# Design review: a nanobody against a CGNR zinc finger protein

The target is a zinc finger CGNR domain-containing protein from Actinomycetes.

Target sequence: MDFIGYRSDALGAAVALVNAMAGRPVGPAEPQPGLRDVLVEHGYLAGRAPASVEPALRRWALRLRTVFEAVDLDAAAAAVNALLADVVIGPHLSGHDGQRWHLHYTPPEASLVDRVRSTTAFALAMLVSEYGTDRHGVCAAEGCSRVYADTSRNAARRYCSPACANRSAVAAHRARARMRGTTGTTGRLSPGPAADGDQSDR

Starting nanobody, numbered sequentially along the chain: QLQLVESGGGLVQAGGSLRLSCTASGSAISEGWFRQGPGKEREFVAYINVDDGITYYADSVKGRFTISRDNAKNTLYLQMNSLKSEDTAVYYCAAKYKSSGGNRTVWGKGTRVTVSS

Backbone model:
């Protein structure tokens, strides 16, 4: 358990922001939430987002993406350090009536953009510091440009979504079947299912 | 078969310039240059995203080195200006690729750069 509390929302926010704002072709039929939805879902915003924040957060998302695309740990660390050099820092404990005290690392007066930048940069810094490059990357599915991060204990994630994982598993199965077919090795001819277009000419 | 082949290394005087090339097979997500000086560990030099061209540099080379690519030739470059003796190293290119098991990094064999004082 991490007492400095990388927030699961902050790492998830970094992933969501990159996938929503960093302007890449995506696989078919999987719409991305807009910026406002990302900010609301990850606890940065209760109401309207000012229109003026979108260009700044789009530029930030492009920078965050470089961490996910880094070729190795040294490149990831360099990208994270560049992010950290540009964020506003002001650590303090925060709490309310009866609420647990927790660490905030931006000043209380930080703007929406500054809060998003600082929390997402710190979340990636903690991820890379703790796990190197083992828990983040670009979705392995063909044609998908989304990124992922994996905070589970198994660290097995390689896809941005179950849909992409399923698509890749189906493609791999078909490729193996084609390889068996091209070797010319078949057992005895089996009748295919007789339903719907039995094309076997046994 | 993913392969990276570096070229362009050689001997150059301090203050001089040299351009390294790395020809890749396949389509990478991102590419970078690394170096290993005598008796040192390999260190990061520069990184580029293949699609959008965003770059990052190690502090020791900022303003002197420029990473770039020619997408038509699938070739990565490192332009090295104002070379110093501490830039003497074997330079490696590396690329990150998708694979069925996740992302995978492939390394070139390296090209030697010697900067004489």
């Amino acid at each position: 358990m991490d007492f400095i509390g990388y927030r699961s929302d902050a790492l998830g926010a970094a992933v969501a922001l990159v996938n929503a704002m960093a302007g890449r072709p995506v696989g078919p039929a999987e719409p991305q939430p807009g910026l406002r939805d990302v900010l609301v879902e990850h606890g940065y915003l209760a109401g309207r987002a000012p229109a003026s924040v979108e260009p700044a957060l789009r530029r930030w998302a492009l920078r965050l993406r470089t961490v996910f695309e880094a070729v190795d740990l040294d490149a990831a660390a360099a990208a994270v350090n560049a992010l950290l050099a540009d964020v506003v820092i002001g650590p303090h404990l925060s709490g309310h009536d009866g609420q647990r005290w927790h660490l905030h690392y931006t000043p209380p007066e930080a703007s929406l953009v500054d809060r998003v930048r600082s929390t997402t940069a710190f979340a990636l810094a903690m991820l890379v510091s703790e796990y190197g490059t083992d828990r983040h990357g670009v979705c392995a599915a063909e044609g998908c440009s989304r990124v992922y991060a994996d905070t589970s204990r198994n660290a097995a994630r390689r896809y941005c979504s179950p849909a992409c994982a399923n698509r890749s598993a189906v493609a791999a199965h078909r490729a193996r079947a084609r390889m068996r077919g091209t070797t010319g090795t078949t057992g005895r001819l089996s009748p295919g299912p007789a339903a719907d277009g039995d094309q076997s000419d046994r | 078969q993913l392969q990276l082949v570096e070229s362009g290394g050689g001997l150059v005087q301090a203050g001089g310039s040299l351009r390294l090339s790395c020809t890749a097979s396949g389509s990478a997500i991102s590419e970078g240059w690394f170096r290993q000086g005598p008796g040192k560990e390999r260190e990061f030099v520069a990184y580029i995203n293949v699609d959008d061209g965003i770059t990052y540099y190690a502090d020791s080379v900022k303003g002197r080195f420029t990473i770039s690519r020619d997408n038509a030739k699938n070739t990565l470059y490192l332009q090295m200006n104002s070379l110093k003796s501490e830039d003497t190293a074997v330079y490696y290119c590396a690329a990150k690729y998708k694979s069925s098991g996740g992302n995978r990094t492939v390394w070139g064999k390296g090209t030697r750069v010697t900067v004489s004082s």

All structures here are predicted, and every verdict on binding is computed from them rather than measured.

## 1. G102A and N103G

The first candidate pairs binder mutations G102A and N103G and is predicted to be strongly deleterious. In the starting design, G102 only grazes target A140 and R158, while N103 hydrogen-bonds to the backbone of target V138. The candidate cannot be placed reliably on the target. Moving a glycine may change the shapes this loop can adopt, but the cause is unresolved. The starting design remains the reference.

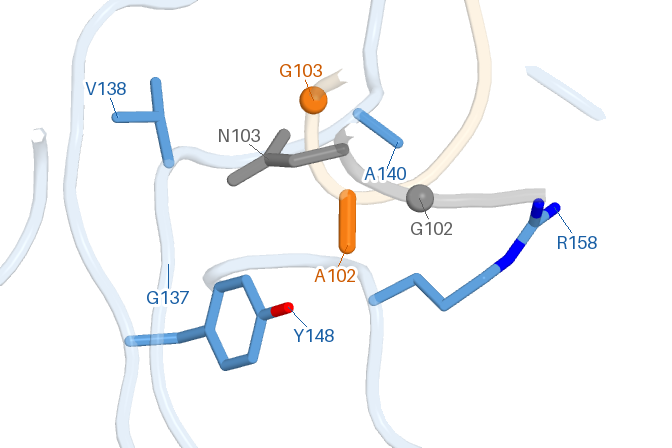
G102A and N103G, with old side chains in gray, new ones in orange, and target residues including V138, A140 and R158 in blue. Each close-up shows one of several predicted models, with close polar atoms joined by dashes; the discussion ignores those that don't recur across predictions.

## 2. S30I, I54W and K98W

Together, S30I, I54W and K98W are predicted to be strongly deleterious. Binder S30 originally hydrogen-bonds to the backbone of target E69, I54 rests against target L62, and K98 bonds to the backbone of target C139, A141 and C144. No dependable binding mode emerges afterward. Tryptophan cannot reproduce the way a lysine amine engages several carbonyls, a plausible cost, although either other mutation could be responsible. None is kept.

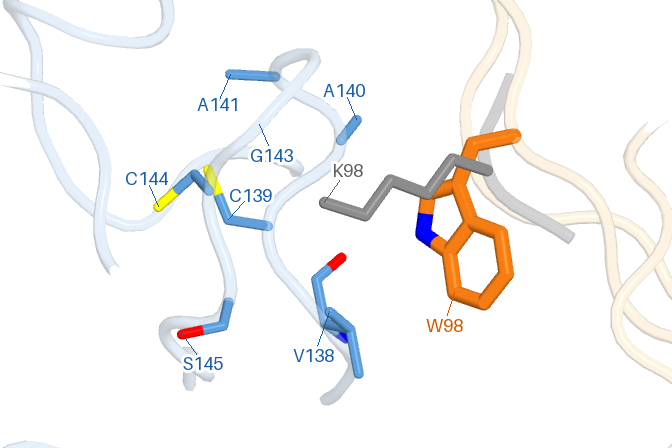
K98W, overlaid on the reference pose, beside target C139, A140, A141 and C144.

## 3. Y47W and S99N

Y47W with S99N is predicted to be deleterious, so the reference stands. Binder Y47 lies against target T66 and E69 and hydrogen-bonds to the latter; W47 contacts target T66 and A75 without that bond. The salt bridge from binder D51 to target R24 also disappears. Position 99 hardly reaches target A140 with either residue, making the loss of tyrosine the likelier cause.

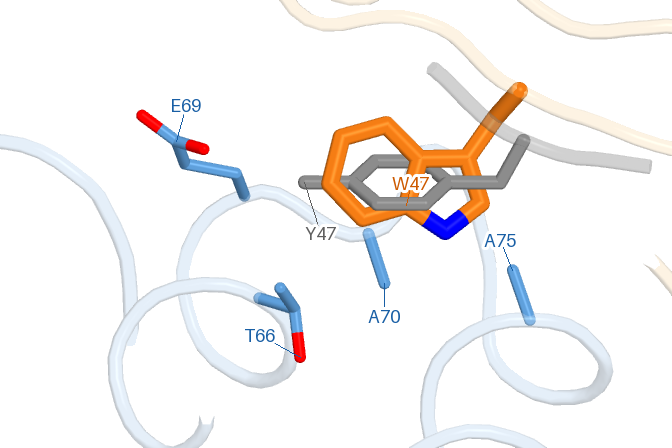
Y47W among target T66, E69, A70 and A75.

## 4. D51R and N103V

The candidate carrying D51R and N103V is predicted to be beneficial and becomes the reference. Binder position 51 gives up its salt bridge with target R24 and lies against target R65, despite their like charges. V103 exchanges the backbone hydrogen bond to target V138 for packing against target A140.

Elsewhere, binder Y47 trades packing on target E69 for contact with A70 and A75, including a bond to the A70 backbone. Binder I29 loses target V138, and G101 loses its bond to target R158. The new seating of Y47 may help, but these mixed changes do not clearly explain the gain.

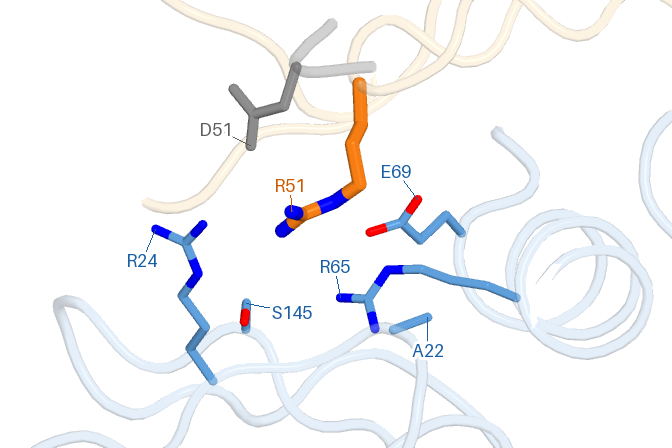
D51R with target A22, R24 and R65.

## 5. S30Y and I54T

Combining S30Y and I54T is predicted to be strongly deleterious, and neither is retained. In the reference, binder S30 bonds to the backbone of target E69, and I54 covers target L62, R63 and T66. The candidate's placement is too uncertain to assign contacts. Tyrosine may be too large for the serine's site, while threonine offers the target helix less nonpolar surface.

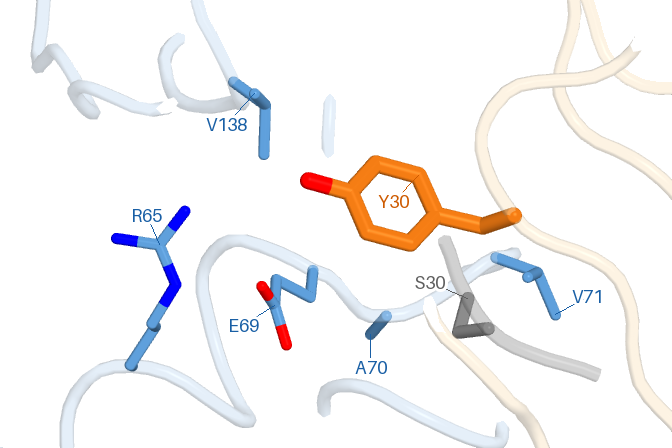
S30Y near target E69, A70 and V71.

## 6. Y47M and K96R

Y47M plus K96R is predicted to be strongly deleterious, leaving the reference unchanged. Binder Y47 hydrogen-bonds to the backbone of target T66 and A70. Binder K96 also bonds to target A70 and lies along E69 and V71. With no trustworthy model of the new complex, the reasons are inferred: methionine lacks the tyrosine hydroxyl, and arginine's broad tip may not fit where the lysine amine does.

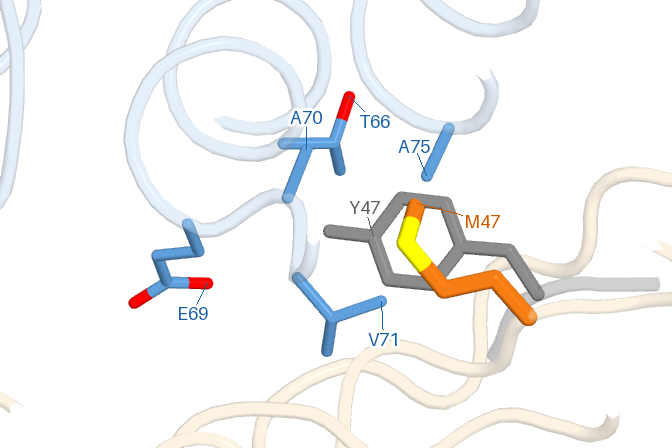
Y47M alongside target T66, A70 and A75.

## 7. N49E, D52I and Y56L

This candidate introduces N49E, D52I and Y56L and is predicted to be strongly deleterious. Binder N49 hydrogen-bonds to target E69, whereas E49 presses a negative charge against it. I52 gains packing on target L62. L56 keeps only target A79, losing the tyrosine's bond to T66 and its reach across T66, A78 and A82.

Binder Y47 also loses its backbone hydrogen bonds, and added packing by I29 and S30 does not compensate. Charge repulsion and thinner coverage of the helices are both plausible causes. The set is dropped.

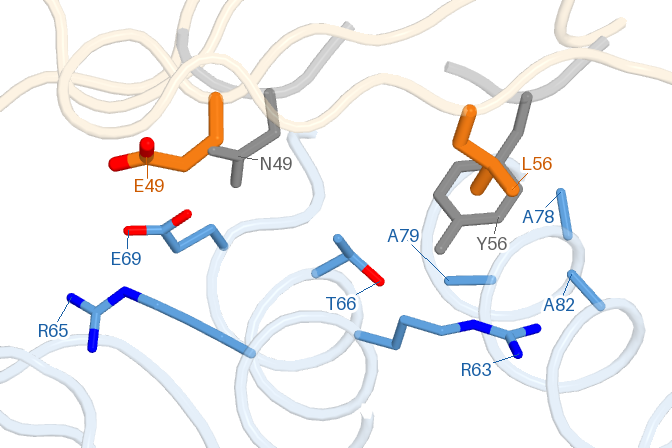
Y56L and N49E with target T66, E69, A78, A79 and A82.

## 8. G32L and Y47L

The pairing of G32L and Y47L is predicted to be strongly deleterious and is discarded. Binder G32 just brushes target V71, while Y47 bonds to the backbone of target T66 and A70. The candidate finds no convincing orientation. Leucine cannot supply those bonds at position 47 and may crowd the interface at 32, though the effects cannot be separated.

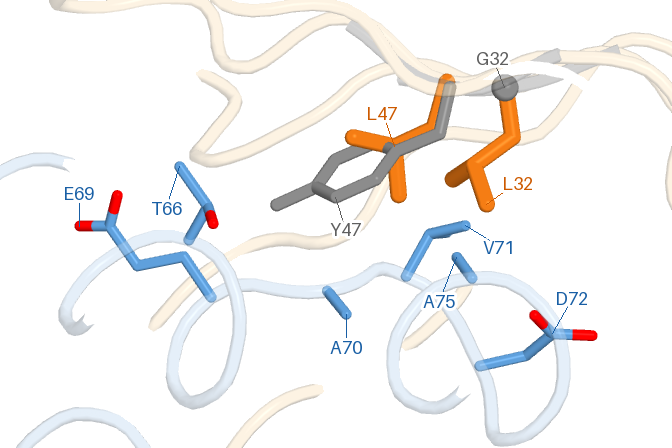
Y47L and G32L, overlaid on the reference pose, near target T66, A70, V71 and A75.

## 9. N49S and G101D

N49S with G101D is predicted to be beneficial, and both enter the reference. The smaller S49 preserves the hydrogen bond to target E69 but no longer packs against target T66. Binder position 101 makes no persistent contact before or after. The gain may be indirect, since binder I29 now meets target V138, S30 settles against target E69, and R51 bonds to the backbone of target A22.

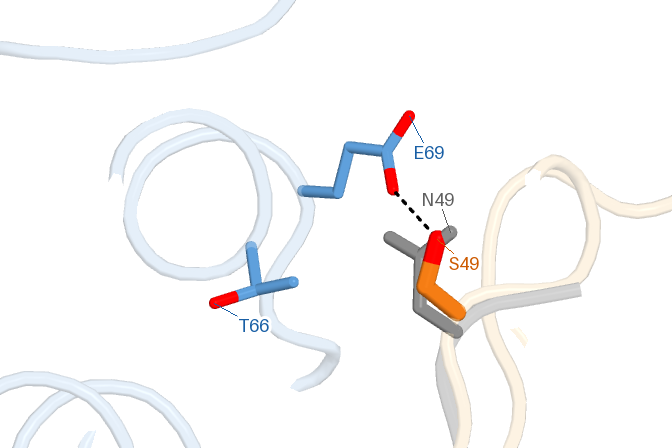
N49S beside target T66 and E69.

## 10. I29N, S49G and R51F

As a group, I29N, S49G and R51F are predicted to be strongly deleterious. In the reference, binder I29 contacts target E69 and V138, S49 bonds to target E69, and R51 bonds to the backbone of target A22. The mutations make the first side chain polar and strip hydrogen-bonding groups from the others. Any of these could matter, and the modelled complex is too uncertain to say which. The reference stays.

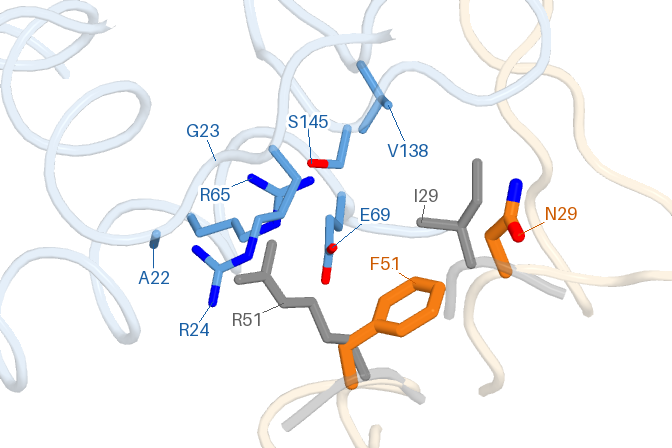
R51F and I29N, overlaid on the reference pose, with target A22, R65, E69 and V138.

## 11. A28S, S49T and V103N

The combination of A28S, S49T and V103N is predicted to be beneficial and is carried forward. Binder T49, with its extra methyl group, packs against target T66 and E69 in place of the serine's hydrogen bond. N103 restores the bond to the backbone of target V138, giving up valine's contact with A140. Position 28 has no lasting contact in either form.

Binder S30 gains a bond to the backbone of target V71 and Y47 reaches target A79, although some packing is lost and binder D52 now sits near the like-charged target E69. Positions 49 and 103 are the likelier contributors, but neither is tested alone.

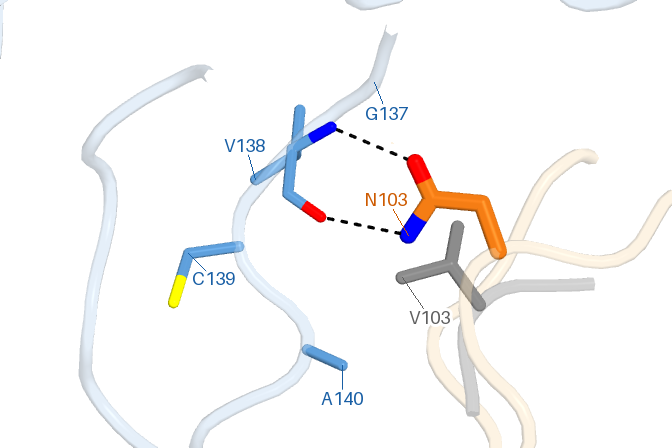
V103N next to target G137, V138, C139 and A140.

## 12. S30G and I54L

S30G and I54L together are predicted to be strongly deleterious, and the reference holds. Binder S30 bonds to the backbone of target E69 and V71, and I54 sits against target L62 and T66. No reliable arrangement is found for the candidate. Glycine removes the hydroxyl and may loosen the loop, while leucine's different branching could fit the helix less well.

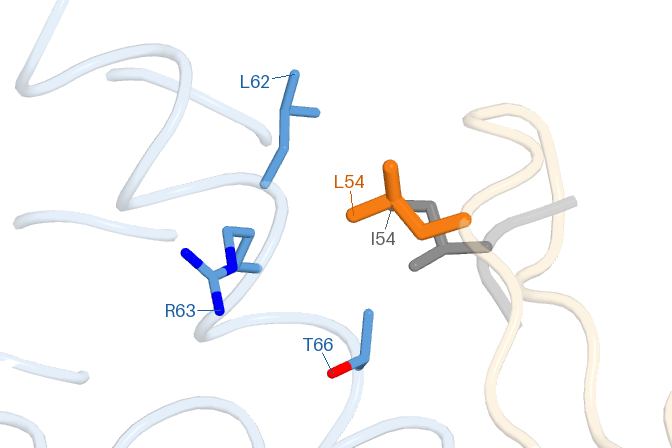
I54L with target L62, R63 and T66.

## 13. T49N and D52L

Introducing T49N and D52L is predicted to be deleterious, so neither is adopted. Binder N49 hydrogen-bonds to target E69 but gives up threonine's packing. L52 removes a like-charge pairing and touches target L62, which looks favorable in isolation. However, binder Y47 loses target A79 and R51 loses its packing on target R65, even as other contacts form. Packing at 49 may be worth more than the hydrogen bond, but the contacts do not settle this.

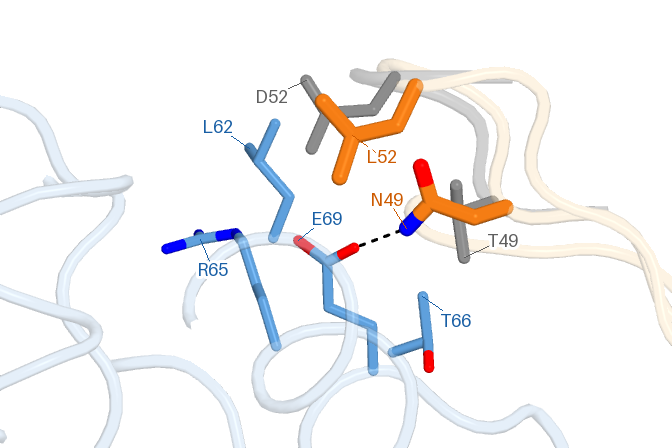
T49N and D52L among target L62, R65, T66 and E69.

## 14. Y56F and D101E

The candidate with Y56F and D101E is predicted to be neutral and does not replace the reference. Binder F56 still covers target T66 and A79, without the bond to T66 or the contact with A82. Binder D101 forms a salt bridge with target R158 in the current reference, whereas the longer E101 scarcely reaches it. Binder Y47 and I54 also shed some packing. The result suggests that neither the hydroxyl at 56 nor the salt bridge is essential.

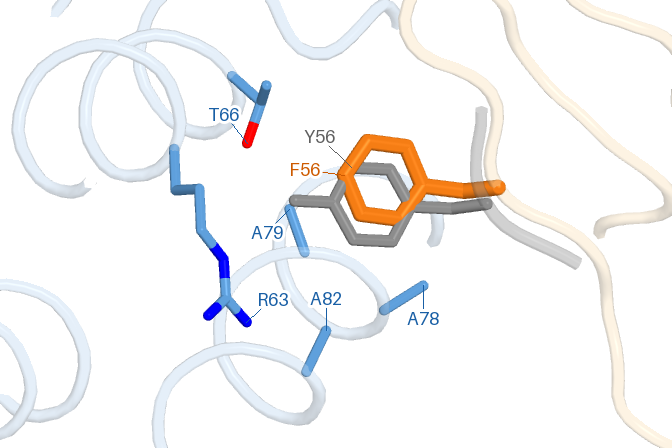
Y56F beside target T66, A79 and A82.

## 15. S100P, D101E and T105V

Jointly, S100P, D101E and T105V are predicted to be neutral, and the reference is retained. Binder position 100 bonds to target R158 through its backbone, which proline still does. E101 again loses the salt bridge. V105, similar in shape to threonine, stays against target V71 without hydrogen-bonding to it. Binder S30 also loses its bond to target V71. New packing, of S30 on target E69 and binder F44 on target D74, may offset these losses.

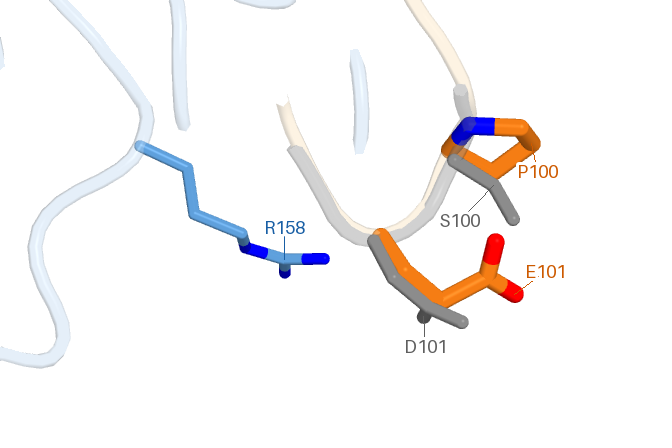
S100P and D101E near target R158.

## The best design and what the target favors

Candidate 11 is the best overall. Its net change from the start, A28S, N49T, D51R and G101D, is predicted to be strongly beneficial, and its interface is modelled with confidence.

Final sequence: QLQLVESGGGLVQAGGSLRLSCTASGSSISEGWFRQGPGKEREFVAYITVRDGITYYADSVKGRFTISRDNAKNTLYLQMNSLKSEDTAVYYCAAKYKSSDGNRTVWGKGTRVTVSS

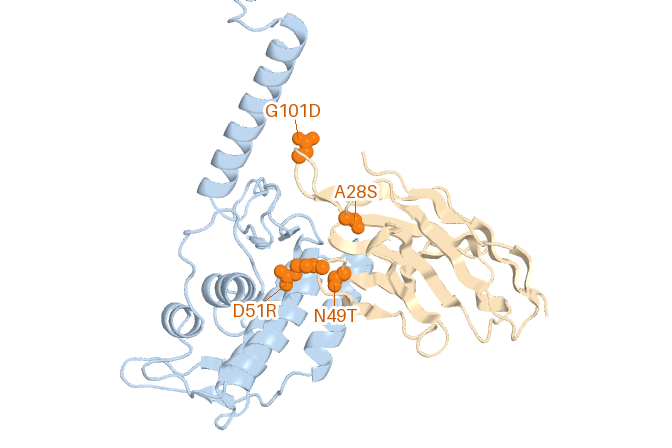
The whole final complex, with the target in pale blue, the binder in pale orange, and side chains that differ from the start as orange spheres.

The predictions favor a binder that combines packing on the target's helices with hydrogen bonds to its exposed backbone. Binder F44, Y47, T49, I54 and Y56 cover the surface from target L62 to A82, while binder F34 and W107 meet the loop at target D72. Binder S30 and K96 engage the backbone around target A70, and K98 and N103 engage it between target V138 and C144.

Because mutations were always combined, individual preferences remain inferences. The models favor tyrosine at binder position 47, serine at 30, isoleucine at 29 and 54, lysine at 96 and 98, threonine at 49, arginine at 51 and an aromatic ring at 56. Positions 100, 101 and 105 appear more tolerant. The predictions argue against replacing Y47, S30 or I54, adding bulk at 32, 96 or 98, shifting the glycine from 102 to 103, or placing an acid at 49 beside target E69.